Q: How does a binder grip a site with almost no charged groups to pair with?

A: That is the problem on PraB, the protein activator of alkane oxidation from Sphingomonadales. The strands and loops of this site offer mostly leucine, proline, valine and glycine, so a binder has nonpolar surface to cover and backbone groups to hydrogen-bond with. All structures and binding effects here are computed, not measured.

Q: The target sequence is: MNRILLTCIGTLATVGMTGTAFAAPRVGPPSTPFTAVGPAQLTNPPLVLNCTFTLNGNTGPALPTPPLPAGAAGGTITGGTNTGPGLCPAVTVDAATFTVTSATATGGTGNVNGLVVRLAGTPVCTATGPVSFTFANNGAAPSTIGFSGPIPGTTCSVITNLTITSAPDINAFP

The starting minibinder, 65 residues long, is: SIRAEMARLRRALRQAIREARGGKYSDPSEGPPSKAHLREQIRYLRRVFGARLRELAAELAAEEQ

Structure prediction before any mutation:
């Protein structure tokens, strides 16, 4: 009896009222590879590194549709590399995941999960919790991603501002 | 090869130590590092590169028997 009632209510109500909620933050287009590039300062005492950081990822699969542009609740980071002086070419970022935690018509916030930064192949910053990011759509200009703060559970901190350099651009939306 | 990668890492470590002595790994707004701070940087670099070199040595031993 409860299963039948829940199934009927869920089917009718979900289709009519509760598809992807308007307050469900997304990034789009879904299932789309992206590259973002920009300056990054990694501080892990006793070192400070100032590099040009390239981050690669993919947006996740489309959430069930409202009539708005299709989008994903997060995605994957496939890796990150660095160029620049000194040890910058030896700094890498492992594959990780990300989620979008809030979004408006102009941008949003999210979390990177499972962040690992390596120096010369050795893990030097292994996050024990989510690393927050901000995201700005920037209208017709390419979107930007901001990271600023400590990497949880480590002595590391990062300041970076990345610009999407791939096509199509990636936007956050509610 | 593993041997070639280990040789490359040893060279990279020597270069990183030279660069640390040149101030490359310090906050540029704070000026050159003190001698104590530089020793910490060099110890850190030896630890990080050493960890990777030991890992590769273990992989090499497993492959060569």
């Amino acid at each position: 009896m409860n299963r039948i009632l829940l199934t009927c209510i869920g089917t009718l109500a979900t289709v009519g009222m509760t598809g992807t909620a308007f307050a469900a933050p997304r990034v789009g287009p879904p299932s789309t590879p992206f590259t973002a590039v920009g300056p990054a300062q990694l501080t892990n005492p006793p070192l400070v590194l100032n590099c040009t950081f390239t981050l690669n990822g993919n947006t996740g699969p489309a959430l069930p549709t409202p009539p708005l542009p299709a989008g994903a609740a997060g995605g994957t980071i496939t890796g990150g590399t660095n160029t620049g002086p000194g040890l910058c070419p030896a700094v890498t970022v492992d594959a990780a995941t990300f989620t979008v935690t809030s979004a408006t018509a102009t941008g949003g916030t999210g979390n990177v999960n499972g962040l690992v930064v390596r120096l010369a192949g050795t893990p030097v910053c292994t996050a024990t919790g989510p690393v927050s990011f901000t995201f700005a759509n920037n209208g017709a200009a390419p979107s930007t991603i901001g990271f600023s703060g400590p990497i949880p559970g480590t002595t590391c901190s990062v300041i970076t501002n990345l610009t999407i350099t791939s096509a199509p651009d990636i936007n956050a939306f509610p | 090869s593993i041997r070639a990668e280990m040789a490359r890492l040893r060279r990279a470590l020597r270069q990183a130590i030279r660069e640390a002595r040149g101030g490359k790994y310090s906050d540029p707004s704070e000026g050159p590092p003190s001698k104590a701070h530089l020793r910490e940087q060099i110890r850190y670099l030896r630890r990080v590169f050493g960890a990777r070199l030991r890992e590769l040595a273990a992989e090499l031993a497993a492959e060569e028997q």

How do they meet?

A: Binder Ala16, in the first helix, rests against target Leu87. Binder Tyr25, in the loop, lies among target Leu47, Leu49, Gly86 and Leu87. The second helix covers target Pro46 and Leu47, then runs along the target stretch from Leu119 to Val124.

Q: What do the binder replacements Q15K/K24I do?

A: Predicted binding is stronger, and this variant becomes the incumbent, the design on which further replacements are made. In the loop, Lys24 only grazes target Val48, whereas Ile24 sits against target Pro85. Lys15, in the first helix, brushes target Gly86, where Gln15 has no lasting contact. Nonpolar contact with the proline plausibly helps, though the two effects are not separated.

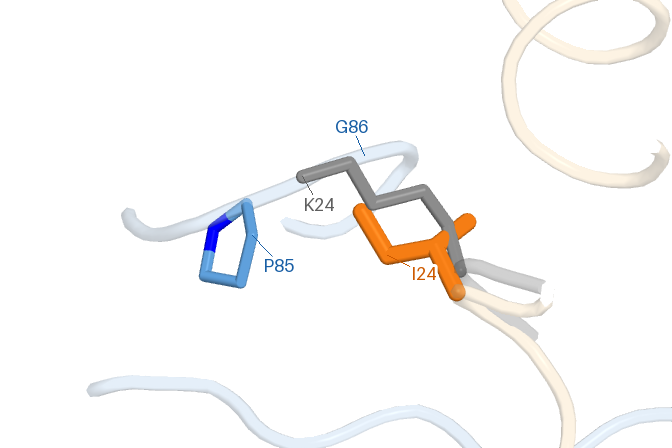
K24I near target Pro85 and Gly86, with the old side chain gray, the new one orange and target residues blue. Throughout, dashed lines are the polar contacts of just the one model drawn; the text follows the consensus of the predictions, so the two can differ.

Q: What about Q41Y/V48R, in the second helix?

A: Predicted binding is far weaker, so the incumbent stays. Binder Gln41 hydrogen-bonds to the backbone of target Pro46, and binder Val48 nestles against target Leu119, Thr122 and Val124. The variant cannot be placed reliably on the target. Either larger side chain might crowd the interface, and arginine also brings charge to a largely nonpolar patch.

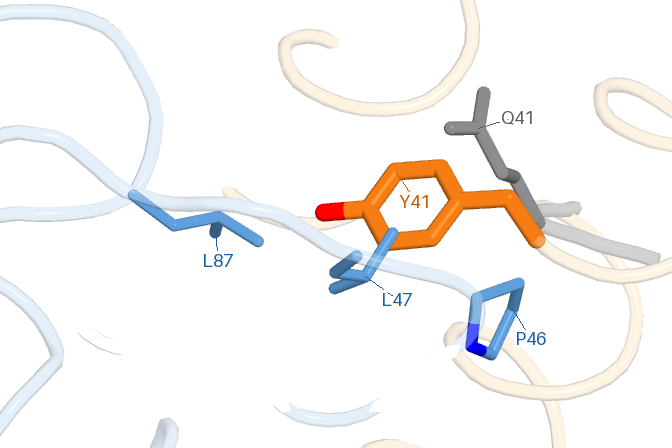
Q41Y, with the variant laid onto the earlier design's pose, near target Pro46, Leu47 and Leu87.

Q: And V48E/R52G, in the same helix?

A: This pair also greatly weakens predicted binding. Glu48 only skims the patch that valine covers. Gly52 makes a backbone hydrogen bond to target Thr122 but lacks arginine's contact with target Gly121. A carboxylate is costly to bury and glycine can loosen a helix, so either could be responsible.

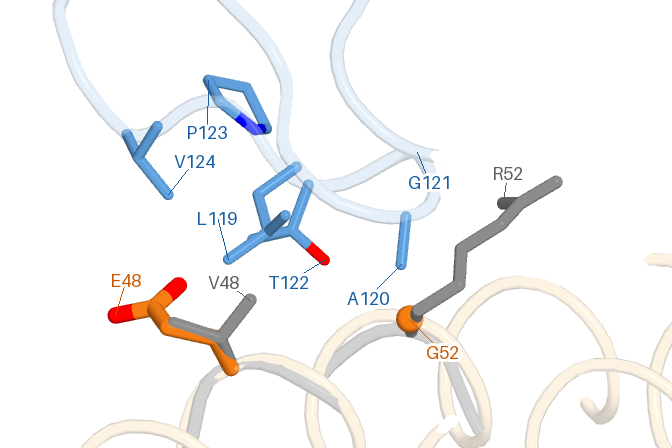
V48E/R52G beside the target stretch from Leu119 to Val124.

Q: How does S26E/R52K fare?

A: Predicted binding is about the same, and neither replacement is kept. Lys52 lies against target Gly121 as arginine does, suggesting that one long, positive side chain can stand in for the other. In the loop, Ser26 has no regular partner, and Glu26 hardly reaches target Val48.

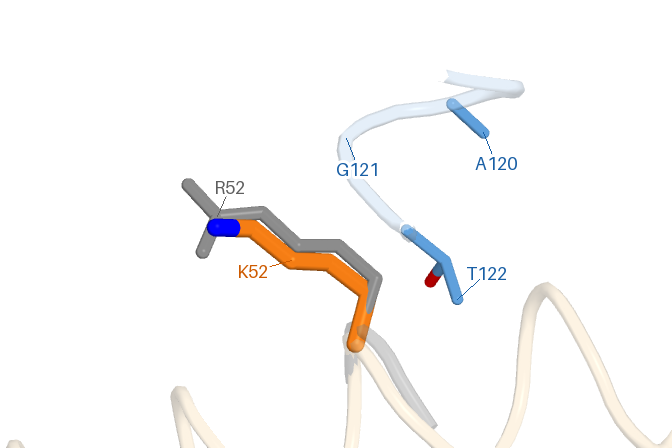
R52K near target Ala120, Gly121 and Thr122.

Q: What happens with A16K alone?

A: It makes predicted binding much weaker. Binder Ala16 holds its methyl group against target Leu87, and with lysine there, no dependable bound arrangement emerges. The first helix probably approaches too closely here to accommodate a long, charged side chain.

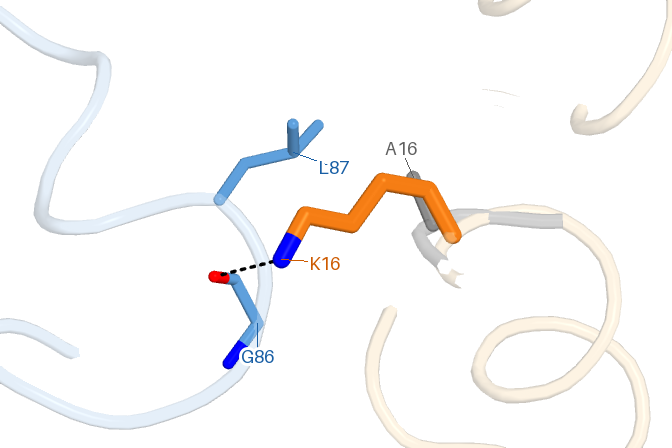
A16K beside target Gly86 and Leu87.

Q: What of Q41R/F49I?

A: Binding is predicted to be far weaker. In the incumbent's second helix, Gln41 meets target Pro46 and Leu47, while Phe49 spans target Leu87 and Ala120. The variant's placement is too uncertain to describe new contacts. Added charge near nonpolar residues and loss of the aromatic ring are both possible causes.

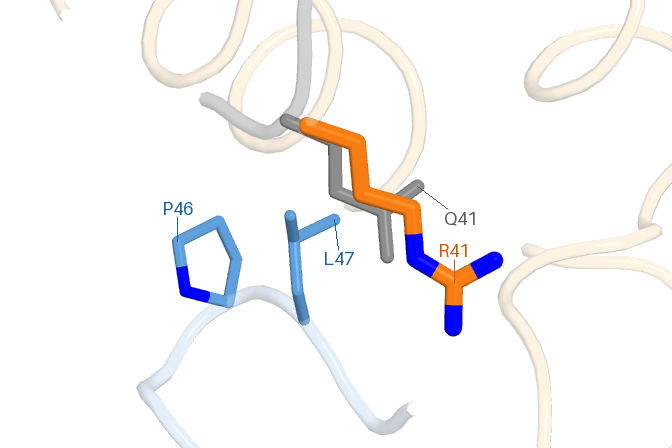
Q41R beside target Pro46 and Leu47.

Q: What does A12L do in the first helix?

A: It strengthens predicted binding and joins Q15K/K24I in the incumbent. Ala12 makes no consistent contact, but Leu12 reaches target Leu87. The longer side chain probably buries more of that leucine, which binder Ala16, Tyr25 and Phe49 already border.

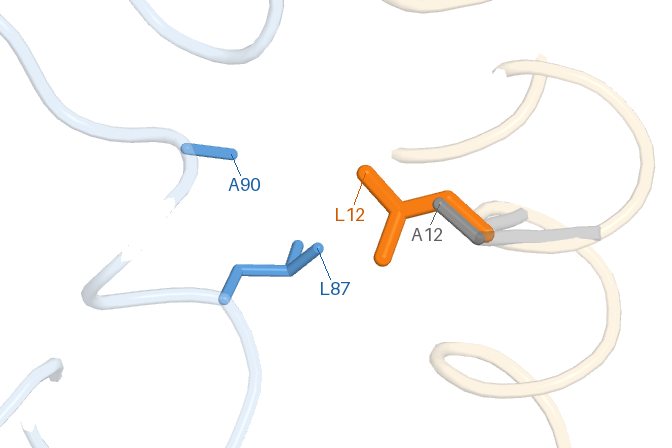
A12L near target Leu87 and Ala90.

Q: How about L12I/Y25M?

A: Predicted binding is weaker, so Leu12 and Tyr25 remain. Ile12 still meets target Leu87 and adds Pro89 and Ala90. Met25 preserves the backbone pairing with target Val48 and the leucine contacts, but loses tyrosine's contact with target Gly86 and its hydrogen bond to the Leu87 backbone. Elsewhere some contacts appear, while binder Val48 loses its backbone bond to target Thr122. The lost bonds may outweigh the gains, although neither replacement is isolated.

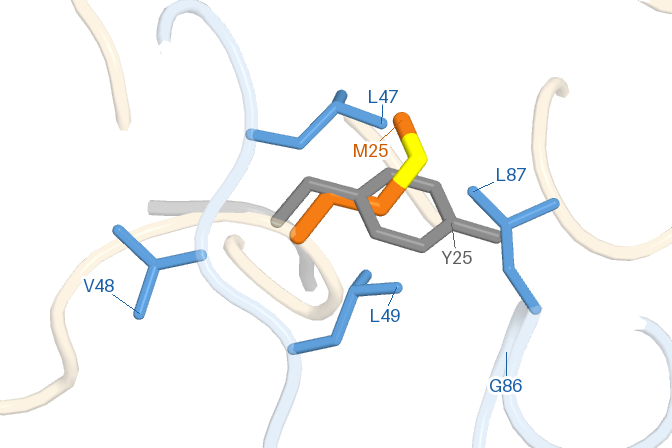
Y25M among target Leu47, Val48, Leu49, Gly86 and Leu87.

Q: And D27Y/S34T, in the loop?

A: There is essentially no change in predicted binding, and the incumbent stands. Unlike Asp27, Tyr27 engages the target, hydrogen-bonding to its Thr43 and leaning on its Val48. Binder position 34 has no stable contact either way. The contacts do not explain the lack of gain.

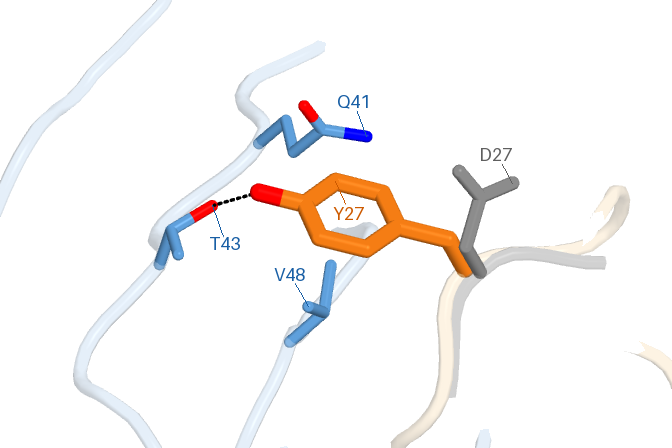
D27Y near target Gln41, Thr43 and Val48.

Q: What comes of F49Y/R52V?

A: Much weaker binding is predicted. Tyr49 gains a hydrogen bond to the backbone of target Leu119 but gives up phenylalanine's contact with target Leu87. Val52 leaves target Gly121 and only brushes Thr122. Binder Val48 also loses hold of target Leu119 and Thr122, suggesting that the pair unseats this part of the second helix.

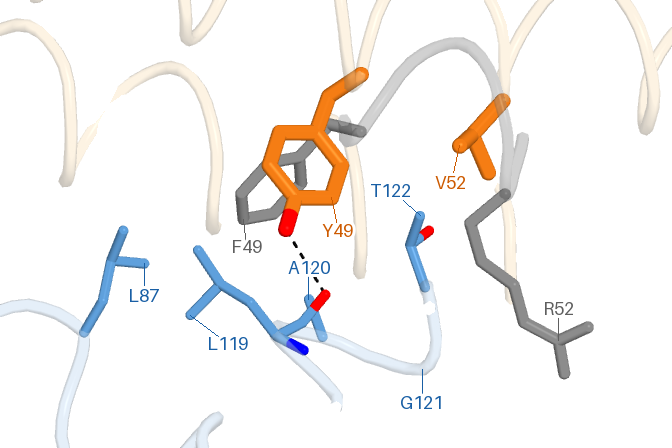
F49Y/R52V near target Leu87 and the stretch from Leu119 to Thr122.

Q: What about E40V/R52P?

A: Predicted binding weakens sharply. Val40 touches target Pro46 just as Glu40 does, while Pro52 trades arginine's contact with target Gly121 for glancing ones with Ala120 and Thr122. Proline lacks the backbone NH that a helix uses, making it the likelier cause, though valine may contribute.

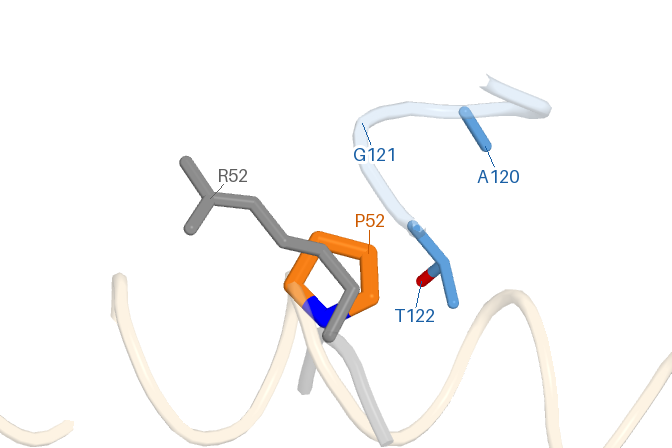
R52P near target Ala120, Gly121 and Thr122.

Q: How does L12Y/R52E compare?

A: It comes out weaker in predicted binding. Tyr12 keeps leucine's contact with target Leu87, adds Ala90 and hydrogen-bonds to the Gly86 backbone. Glu52 retains the contact with target Gly121 and has a backbone bond to Thr122. Nothing in these contacts accounts for the decline.

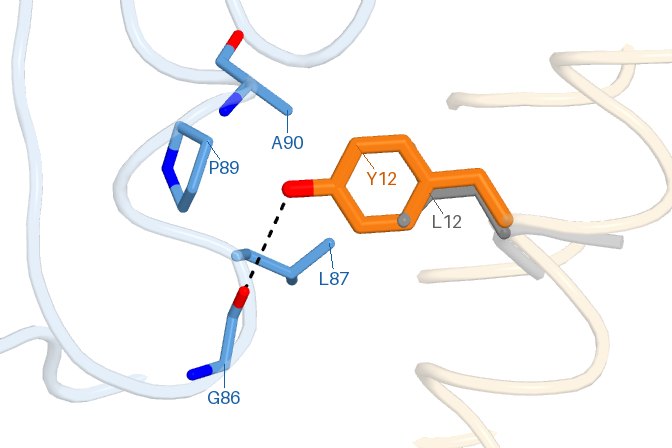
L12Y near target Gly86, Leu87, Pro89 and Ala90.

Q: And I24F by itself?

A: Predicted binding is weaker with phenylalanine. The ring touches target Pro85, as isoleucine does, and Gly86 as well. Touching more of the target is thus no guarantee of improvement, and an aliphatic side chain may simply fit this loop position better.

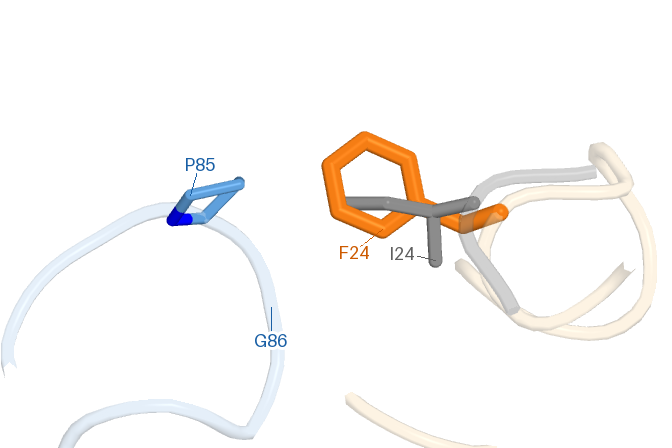
I24F beside target Pro85 and Gly86.

Q: What does I24K/E55K give?

A: It gives weaker predicted binding. Restoring lysine exchanges isoleucine's firm contact with target Pro85 for faint ones with target Val48, Pro85 and Gly86. Binder position 55, in the second helix, has no persistent contact with either side chain. The result fits a nonpolar preference at position 24, though the charge reversal could also matter.

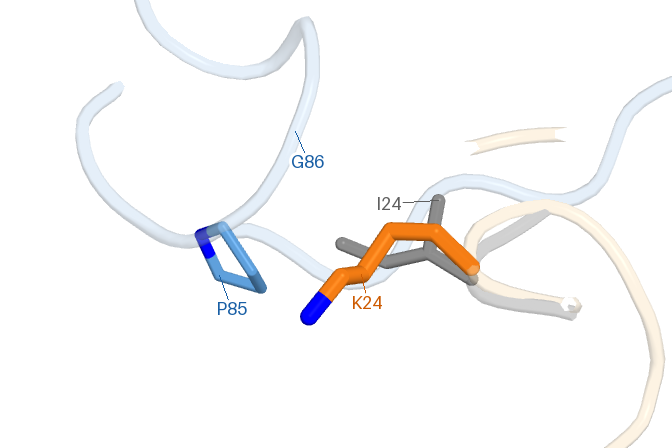
I24K beside target Pro85 and Gly86.

Q: What happens with Q41L/A51K?

A: Predicted binding holds roughly level, so the pair is not adopted. Leu41 loses glutamine's hydrogen bond but still covers target Pro46 and Leu47. Farther along the second helix, Lys51 settles against target Thr122, which Ala51 scarcely reaches. Either that hydrogen bond is dispensable or the new packing offsets its loss.

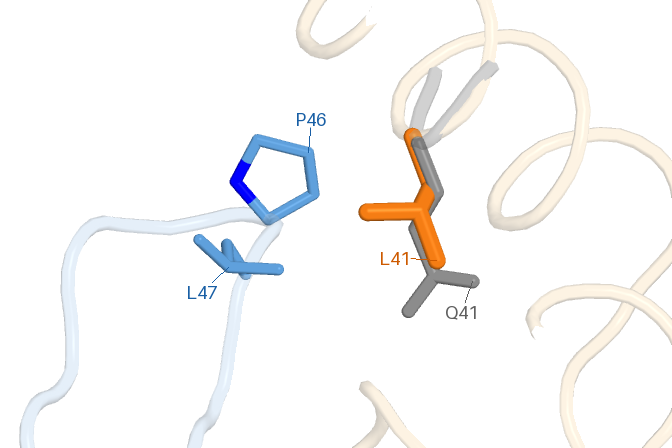
Q41L beside target Pro46 and Leu47.

Q: How about A16T/R52I?

A: The prediction is far weaker binding. Thr16 still meets target Leu87, but brings a branched, polar group to alanine's place. Ile52 contacts target Thr122 instead of Gly121, and binder Val48 loses target Leu119 and Thr122. The same loss accompanies Val52, hinting that branching close to the backbone disturbs this region, although crowding by Thr16 is also possible.

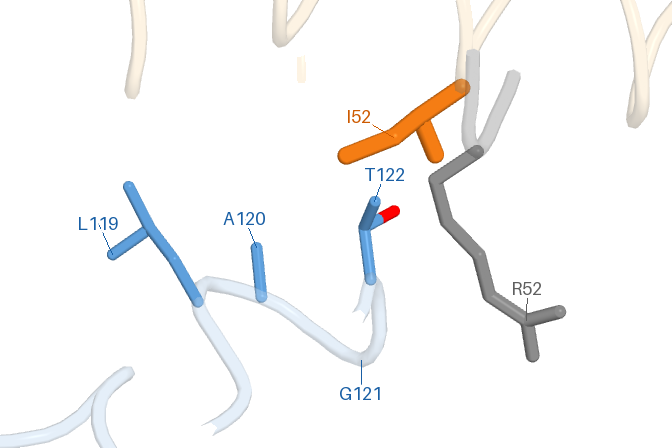
R52I beside the target stretch from Leu119 to Thr122.

Q: What does I2L do?

A: It leaves predicted binding practically unchanged and is not carried forward. Near the start of the first helix, neither isoleucine nor leucine maintains contact with the target.

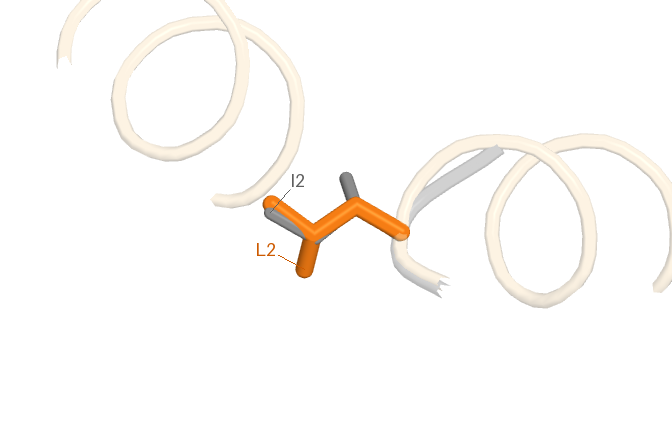
I2L, with no target residue close enough to be drawn.

Q: And I24L/S29G, in the loop?

A: Predicted binding becomes stronger, and this variant takes over as the incumbent. Leu24 rests on target Pro85 like isoleucine, and neither Ser29 nor Gly29 has a lasting target contact. Binder Leu45, however, now meets target Leu47. Leucine's shape or glycine's flexibility may let the binder settle better, but the credit cannot be divided.

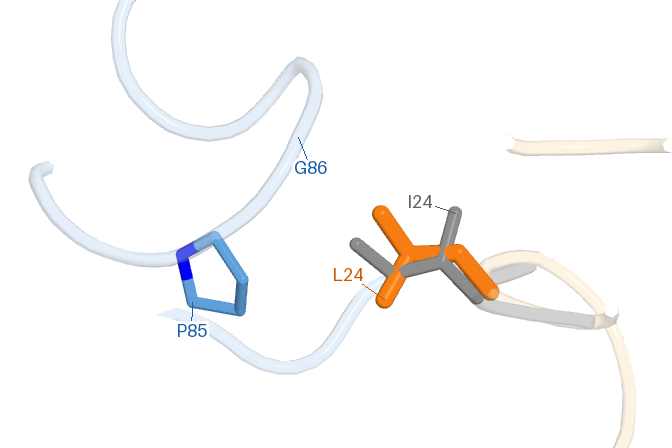
I24L beside target Pro85 and Gly86.

Q: Which design is best overall?

A: The one carrying A12L/Q15K/K24L/S29G, with far stronger predicted binding than the start and a confidently modelled interface. Its sequence is: SIRAEMARLRRLLRKAIREARGGLYSDPGEGPPSKAHLREQIRYLRRVFGARLRELAAELAAEEQ

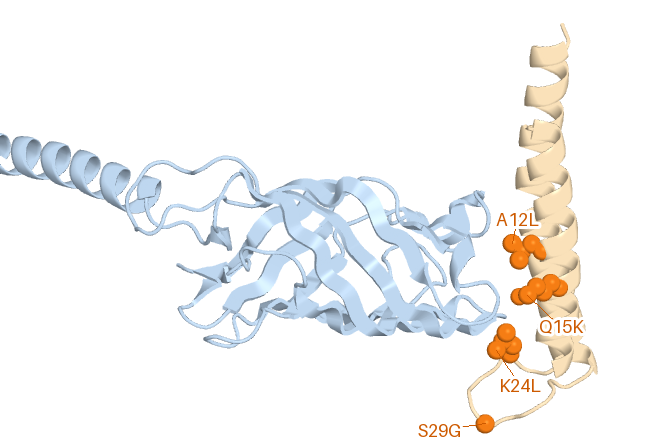
The whole final complex, with the target pale blue, the binder pale orange and side chains that differ from the start as orange spheres.

Q: What does this target want from a binder?

A: The predictions favor closely fitted nonpolar cover, supported by hydrogen bonds to the target backbone. Around target Leu87, that means binder Leu12, a small Ala16, an aromatic Phe49 and Tyr25, which both packs and hydrogen-bonds. Against target Pro85, they favor leucine or isoleucine at binder position 24 over phenylalanine or lysine.

Along the second helix, the favored designs cover target Pro46 and Leu47 with binder His37, Glu40, Tyr44, Leu45 and Gln41, where leucine also seems tolerated. They keep binder Val48 on target Leu119, Thr122 and Val124, and arginine or lysine at binder position 52 over target Gly121.

The clearest thing to avoid is lysine at binder position 16. With less certainty, because these replacements come in pairs, the predictions also disfavor charge at binder position 48, tyrosine or arginine at 41, and glycine, proline, valine or isoleucine at 52.